# Shaping an antibody against Cas2

The starting design was an antibody Fv aimed at the CRISPR-associated protein Cas2 from Rhizobiaceae.

Target: MPPFILTFELVKKESAPLYRPLFRDLMRHGAHKYQLSCWLVNVANTAAEVHDYYQRFLLENDRLMVSELTHNHKHERYHKDTDSWIEANPPFR

Starting design: VH: QVQLQQPGAELVKPGASVKLSCKASGYTSTDSSIHWVKQRPGRGLEWIGRINIERGGAAYNEKFKSKATLTVDKPSSTAYMALSSLTSADSAVYYCARWNSRRRRNGLYWGQGTTLTVSS VL: QAVVTQESALTTSPGETVTLTCRSSTGAVAAGYYANWVQEKPDHLFTGLIGGNGVRIPGVPARFSGSLIGDKAALTITGGQTEDEAIYFCALYGLQEAVFGGGTKLTVL

Predicted starting complex, target first:
């Protein structure tokens, strides 16, 4: 299963109660938050399927981008668990 | 327009394995997955699993994890379902279907089904 | 995994409006699923009708509409036709998985 990068631009604060279903659902799918409004999720889907699924939790003017994470990536100073998460959920290519 | 081509019938013996095919044509499949569905008379439809035809990532109904293996051949745009250790309970019609979850391109396309008969 | 429940059978007449429902054992459909509706006619002819809860598939007659009503998904046939006699399956799909209902046999008399 390939990991995907999900990035949000939310018109309200992330702490707003209306976004709780979004974050609950991401955690239910084993997603990992690696920085503010940026998550990794490892699922057997296309990027379009992941995008259209999570759009249900967003307001009309919220923005969402979904992209596949590949081996050609670099990260520094993210949450300490990000390396472990990627090791357990390695890129498909 | 997406079309899904499946063989009409397969006859196999108990204990054998079979590999059912689903050839996609018309539209490239980068935006959707191929789903596999089992139908037995009087038992409705059972979802077996899904596979990303572009990348080969699969997810399964837990009931079928030990029975079915989903694979793809990207150059031919063909999805496969291998069924192992066949018994009479595996006799059914097996469909492949393409589901697209995008609002503007939401589509439900079904193959014609392969009738699998497991008989001595 | 969710159990998806549909009416086993419904009867209607030509010209009448009928609504088929689809319920998840895990709670409201909107909480984690989208609903797809498919029609099965004789000889295992499957036709997609509605996806994404309410988006009509191209080529499907306008009398078919999908919606969420309370905790359920619904398929409404407004002004039913004799050729609408068929079995109608609801499929609830989440992110990776899907679950089918048992199907509703619609009889048009």
């Amino acid at each position: 299963m390939p990991p995907f990068i999900l990035t949000f631009e939310l018109v309200k604060k992330e702490s707003a109660p209306l976004y709780r279903p979004l974050f609950r659902d991401l955690m239910r799918h084993g997603a990992h938050k690696y920085q503010l409004s940026c998550w990794l999720v490892n699922v057997a889907n296309t990027a379009a399927e992941v995008h259209d699924y999570y759009q249900r939790f967003l307001l009309e003017n919220d923005r969402l981008m979904v992209s596949e994470l590949t081996h050609n990536h670099k990260h520094e100073r993210y949450h300490k668990d990000t390396d472990s998460w990627i090791e357990a959920n390695p890129p498909f290519r | 327009q997406v079309q899904l081509q499946q063989p009409g019938a397969e006859l196999v013996k108990p204990g054998a394995s079979v590999k059912l095919s689903c050839k996609a044509s018309g539209y490239t499949s980068t935006d959707s997955s191929i789903h596999w569905v089992k139908q037995r008379p009087g038992r409705g439809l059972e979802w077996i699993g899904r596979i990303n035809i572009e990348r080969g990532g699969a997810a399964y109904n837990e009931k079928f994890k030990s029975k079915a293996t989903l694979t793809v051949d990207k150059p031919s745009s063909t999805a496969y379902m291998a069924l192992s250790s066949l018994t009479s309970a595996d006799s059914a019609v097996y469909y492949c279907a393409r589901w697209n979850s995008r609002r503007r391109r939401n589509g439900l396309y079904w193959g014609q089904g392969t009738t699998l008969t497991v008989s001595s | 995994q969710a159990v998806v429940t549909q009416e086993s059978a419904l009867t209607t007449s030509p010209g009448e409006t009928v609504t088929l429902t689809c319920r998840s054992s895990t709670g409201a459909v909107a909480a984690g699923y989208y609903a797809n509706w498919v029609q099965e006619k004789p000889d295992h002819l499957f036709t997609g009708l509605i996806g994404g809860n309410g988006v009509r598939i191209p080529g499907v007659p306008a009398r078919f509409s999908g919606s969420l009503i309370g905790d359920k998904a619904a398929l409404t046939i407004t002004g039913g036709q004799t050729e609408d006699e068929a079995i109608y399956f609801c499929a609830l799909y989440g992110l990776q998985e899907a679950v089918f209902g048992g199907g509703t046999k619609l009889t048009v008399l």

Numbering runs sequentially along each chain, and binder residues are marked heavy or light. All structures and outcomes here were computed, not measured.

Light L95 lay among target H29, V43, N45, V50, Y53 and Y54, while light CDR1 held target R56. Heavy S33 and R50 met target E49. In each round, swaps were made on the best design so far, the reference.

## Round 1

Consider heavy S33→H, heavy R102→N and light L95→H. The serine had hydrogen-bonded to target E49, the arginine had touched target D52, and the leucine had filled its largely hydrophobic patch. Predicted affinity fell sharply. No reliable pose emerged, so the cause was unclear, though polar histidine may have suited that patch poorly.

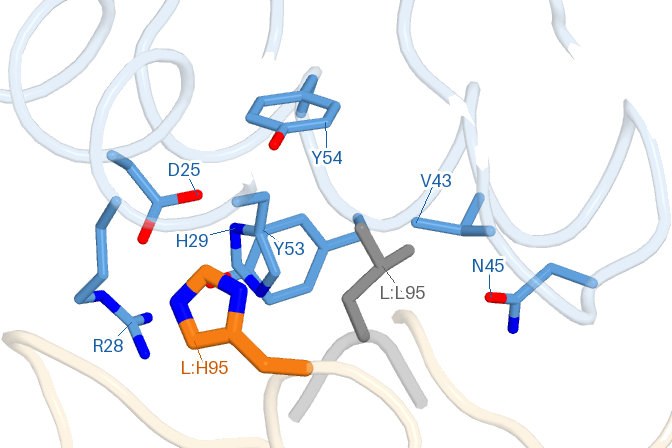
Light L95→H overlaid on the earlier pose near target H29, V43 and Y53, with the old side chain gray, the new orange and the target blue. In every panel, a dashed line is a polar contact in that particular model; a bond that most other predictions lack is treated as absent in the text.

## Round 2

Heavy R55→E came with heavy G57→I. The arginine had paired with target E68 but sat near target R93, and the glycine had grazed target A44. By the model's reckoning, this variant bound more strongly, and it became the reference.

Heavy E55 formed a salt bridge with target R93, and heavy I57 rested against target P2, A44, N45 and T46. Turning repulsion into attraction and filling empty space could each have helped.

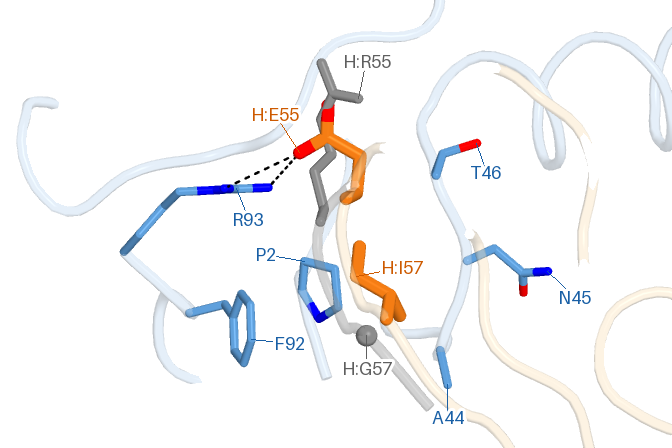
Heavy R55→E and G57→I near target P2, A44, T46 and R93, with the old binder overlaid on the new pose.

## Round 3

Next came heavy N52→P and light Y34→L. The asparagine had touched target T46 and hydrogen-bonded to target E49; the tyrosine had leaned on target R56. The change hurt predicted binding badly.

Both new residues kept their packing, but proline could not donate the hydrogen bond. Heavy E55 lost its salt bridge and heavy I57 some packing, suggesting a disturbed loop.

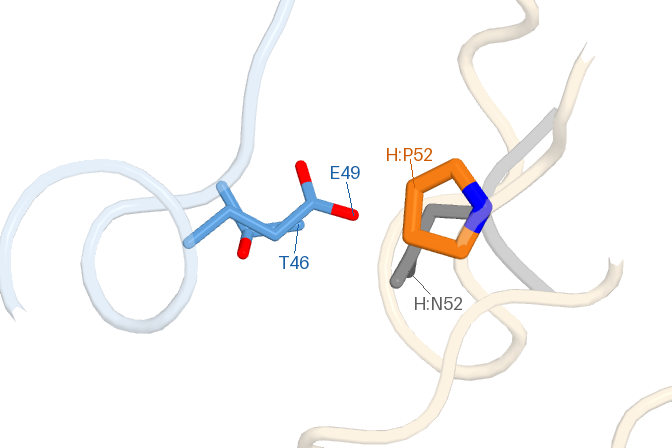
Heavy N52→P beside target T46 and E49.

## Round 4

Light G94→M and L95→F replaced a glycine that skimmed target Y53 and the leucine in the hydrophobic patch. They made a much poorer binder in the model.

Methionine only brushed target R28, while phenylalanine kept the leucine's contacts and added target Y54. Yet hydrogen bonds to target E49, Y53 and R56 vanished elsewhere, perhaps because the added bulk displaced neighboring loops.

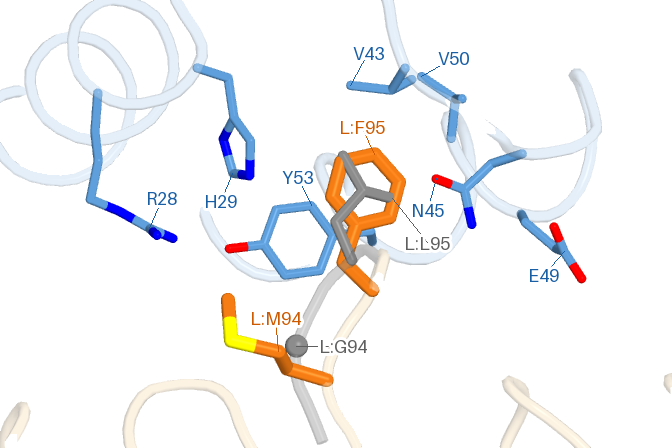
Light G94→M and L95→F among target R28, H29, V43 and Y53.

## Round 5

Heavy S33→R altered a hydrogen-bond partner of target E49, and light Y34→Q a residue resting on target R56. For the complex, the pair was predicted to enhance affinity, and both swaps were kept.

The arginine formed a salt bridge with target E49, and the glutamine hydrogen-bonded to target R56. These gains apparently outweighed losing a salt bridge to target D52 and backbone bonds to target R56.

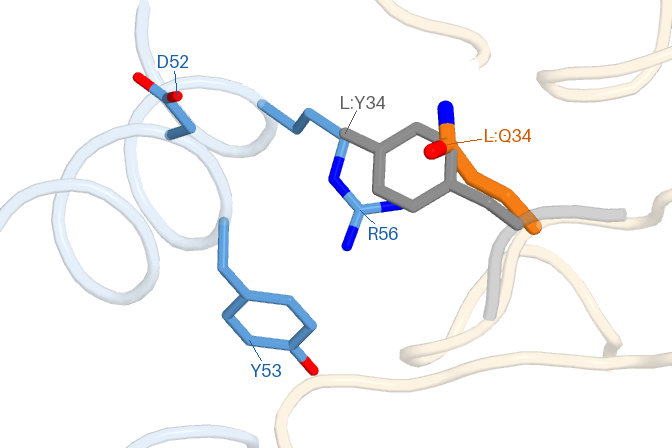
Light Y34→Q near target D52, Y53 and R56.

## Round 6

Take heavy R33→Y, light Q34→E and light L95→M, at residues that had held target E49, R56 and the hydrophobic patch, respectively. Computed affinity dropped far below the reference's. With no trustworthy pose and several anchors altered together, no single swap could be blamed.

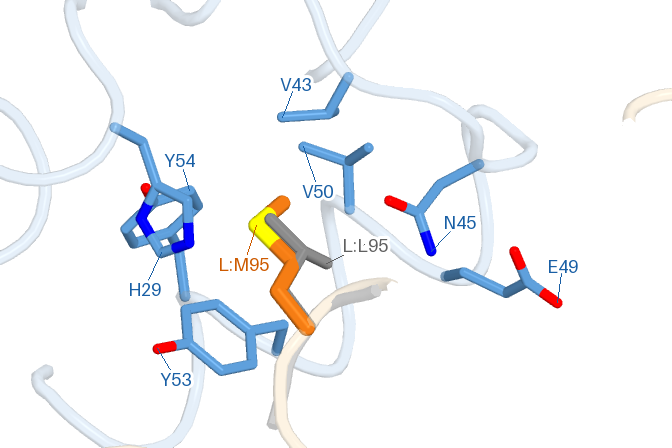
Light L95→M among target H29, V43, Y53 and Y54.

## Round 7

Heavy R33→H and I57→P came with light A31→H. The arginine had paired with target E49, the isoleucine had covered target P2, A44 and N45, and the alanine had grazed target D25 and R28. The model judged this a weaker binder.

Heavy H33 offered only a hydrogen bond, heavy P57 reached only target A44, and light H31 touched target P21. The bridge to target R93 also broke. A new one from light E97 to target R28 apparently could not compensate.

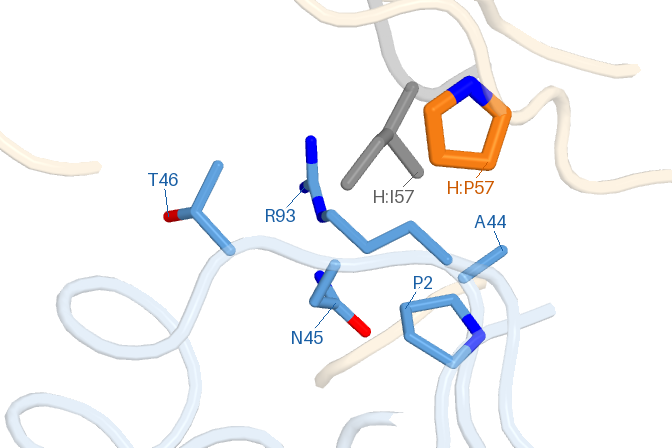
Heavy I57→P near target P2, A44 and N45.

## Round 8

Heavy R33→A, heavy R102→G and light Q34→Y changed a salt bridge to target E49, a faint contact with target D52 and a hydrogen bond to target R56. Together they harmed predicted binding.

Alanine hardly reached target E49, glycine stayed marginal, and tyrosine merely packed against target R56. Backbone bonds to that arginine returned, but probably did not repay the lost side-chain bonds.

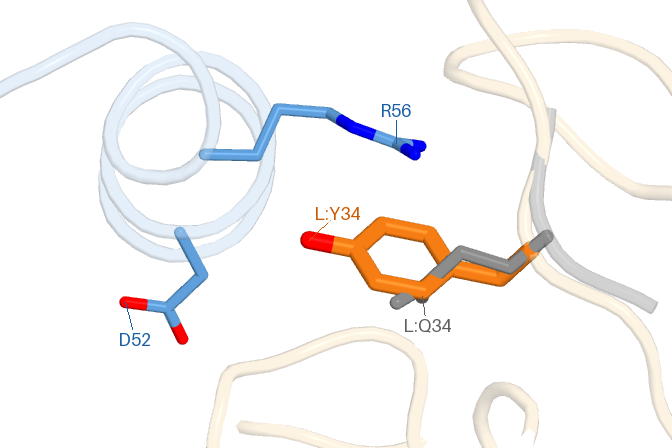
Light Q34→Y near target D52 and R56.

## Round 9

Heavy R103→K and R105→V replaced one arginine that brushed target Q55 and another with no lasting contact. The modelled binder was about equivalent, and the reference stood. Neither new residue engaged the target, so little was presumably at stake.

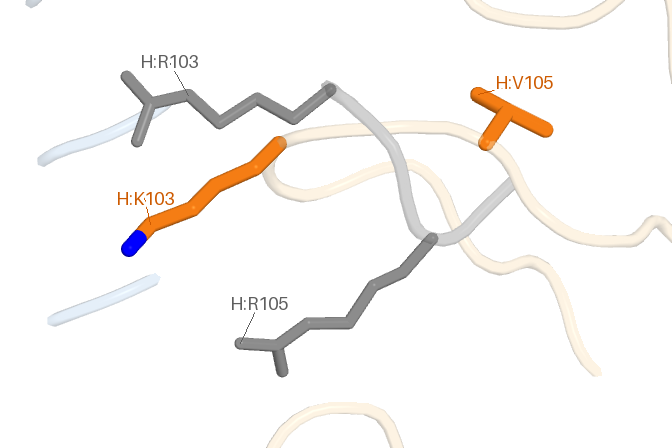
Heavy R103→K and R105→V, with the old binder overlaid on the new pose and no target residue close enough to draw.

## Round 10

Heavy A59→K, heavy R102→Y and light G94→D changed residues that only skimmed target A44, D52 and Y53, respectively. The combination was computed to be strongly affinity-reducing. No dependable pose was found to explain why, although light G94 may have had little room to grow.

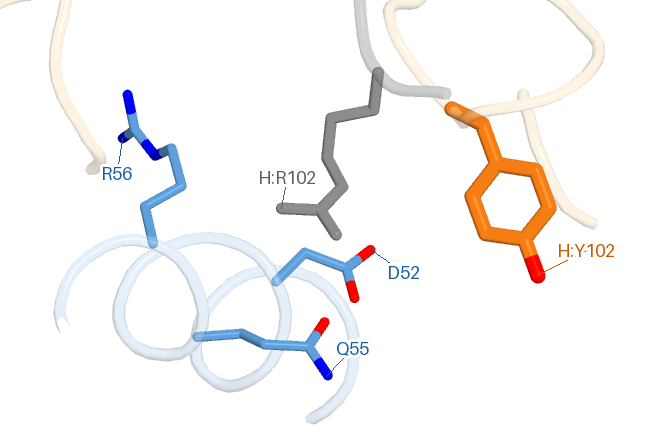
Heavy R102→Y overlaid on the earlier pose near target D52, Q55 and R56.

## Round 11

Consider heavy S101→R, light A31→D and light Y93→V. Of the old residues, only the alanine had touched the target, faintly, at D25 and R28. Predicted affinity rose, and all three swaps entered the reference.

Heavy R101 lay along target A48, E49 and D52, forming a salt bridge with the last. Light D31 paired with target R24, while light V93 made no steady contact. The new charge pairs were the likeliest cause, though neither was tested alone.

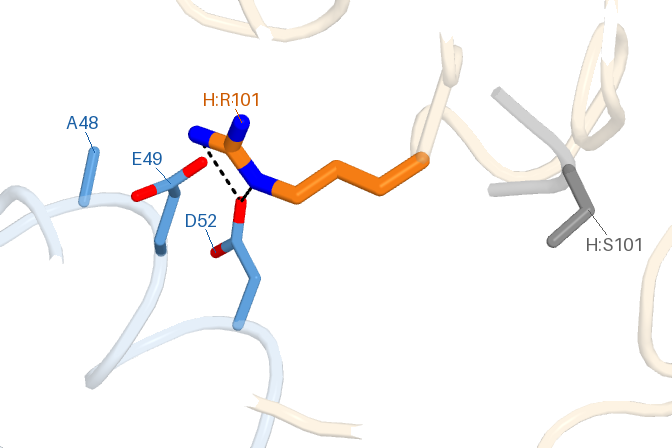
Heavy S101→R near target A48, E49 and D52, with the old binder overlaid on the new pose.

## Round 12

Among heavy I34→M, A58→I and R103→K, only the alanine had grazed the target, at A44. By the model's estimate, the variant bound about as well as the reference, which stayed. Contacts were essentially unchanged, probably because these side chains lay outside the main interface.

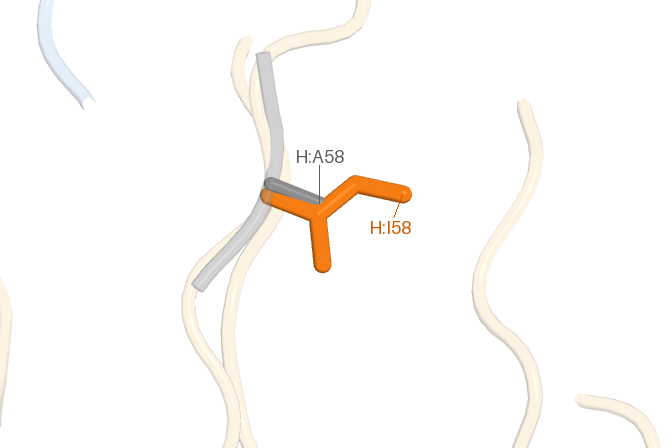
Heavy A58→I, with no target residue close enough to draw.

## Round 13

Heavy N100→Q and light A98→T involved no residue in steady contact with the target. The change hurt modelled binding.

Neither new residue made contact, but heavy R101 slipped off target A48 and E49, and heavy D31 came near the like-charged target D52. The effect seemed indirect, perhaps through loop shape.

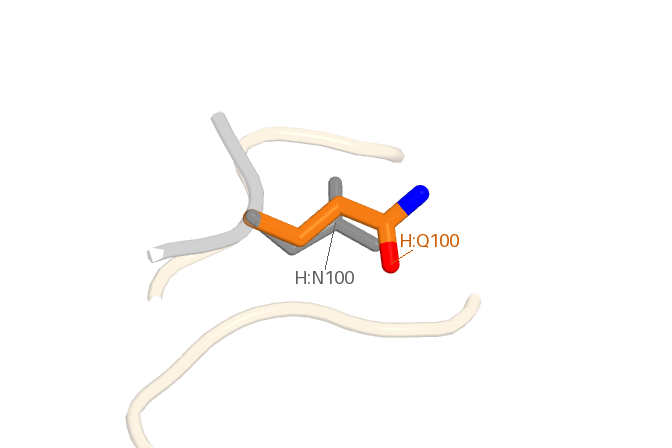
Heavy N100→Q, with no target residue close enough to draw.

## Round 14

Heavy N100→Q was combined with heavy R103→K and light E97→H. Only the glutamate had touched the target, lightly, at R28. These swaps made a poorer predicted binder.

Histidine lost that touch, and heavy R101 again left target A48. Since heavy R103→K had appeared in neutral rounds, suspicion fell on the other swaps.

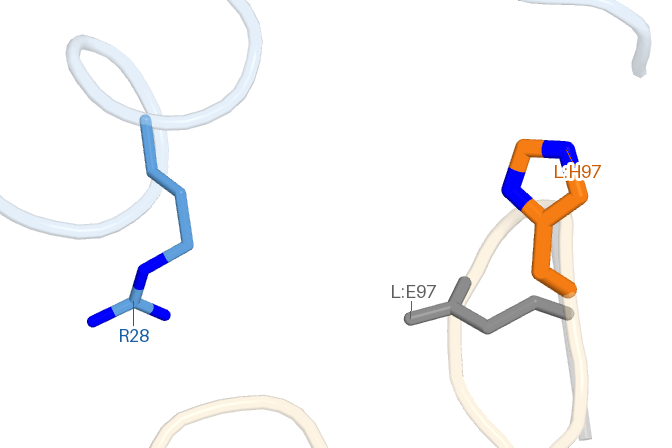
Light E97→H near target R28.

## Round 15

Heavy R101→E changed the partner of target D52, and light G32→I a residue whose backbone bonded to target Y53. In the complex, the pair was predicted to reduce affinity.

Isoleucine kept the backbone bond and reached target R28. Glutamate still touched target D52 but lost the salt bridge, and placing acid against acid was the probable cost.

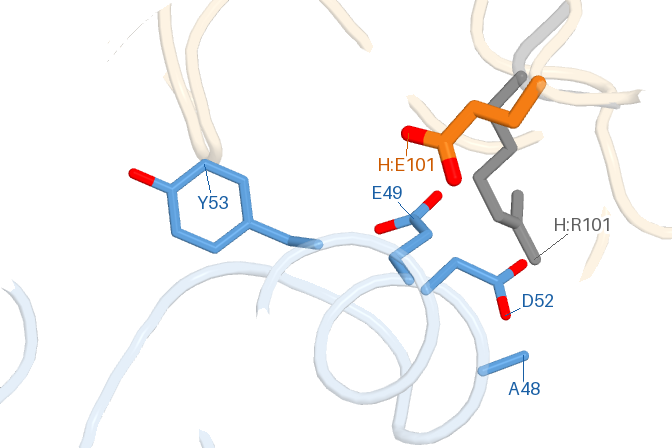
Heavy R101→E near target A48, E49 and D52.

## What this target wants

The best design came from round 11, carrying the swaps of rounds 2 and 5 too. It had a confidently modelled interface and was predicted to bind far better than the start.

Final design: VH: QVQLQQPGAELVKPGASVKLSCKASGYTSTDSRIHWVKQRPGRGLEWIGRINIEEGIAAYNEKFKSKATLTVDKPSSTAYMALSSLTSADSAVYYCARWNRRRRRNGLYWGQGTTLTVSS VL: QAVVTQESALTTSPGETVTLTCRSSTGAVADGYQANWVQEKPDHLFTGLIGGNGVRIPGVPARFSGSLIGDKAALTITGGQTEDEAIYFCALVGLQEAVFGGGTKLTVL

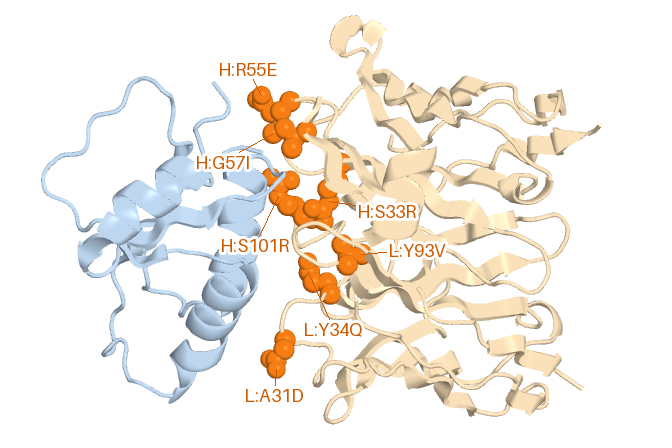
The final complex, with the target pale blue, the binder pale orange and side chains that differ from the start as orange spheres.

The predictions favor matched charges: arginines at heavy 33 and 101 for target E49 and D52, and acids at heavy 55 and light 31 for target R93 and R24. They favor leucine at light 95 against target H29, V43 and Y53, and isoleucine at heavy 57 over target P2, A44 and N45. Polar contacts complete the site, with heavy N52 bonding to target E49, light Q34 beside target R56, and the light CDR1 backbone holding target Y53 and R56.

They argue against like charges facing each other, prolines at heavy 52 or 57, enlarging light G94, and replacing light L95 or heavy N100. Because swaps always came in groups, these preferences remain inferences about individual positions.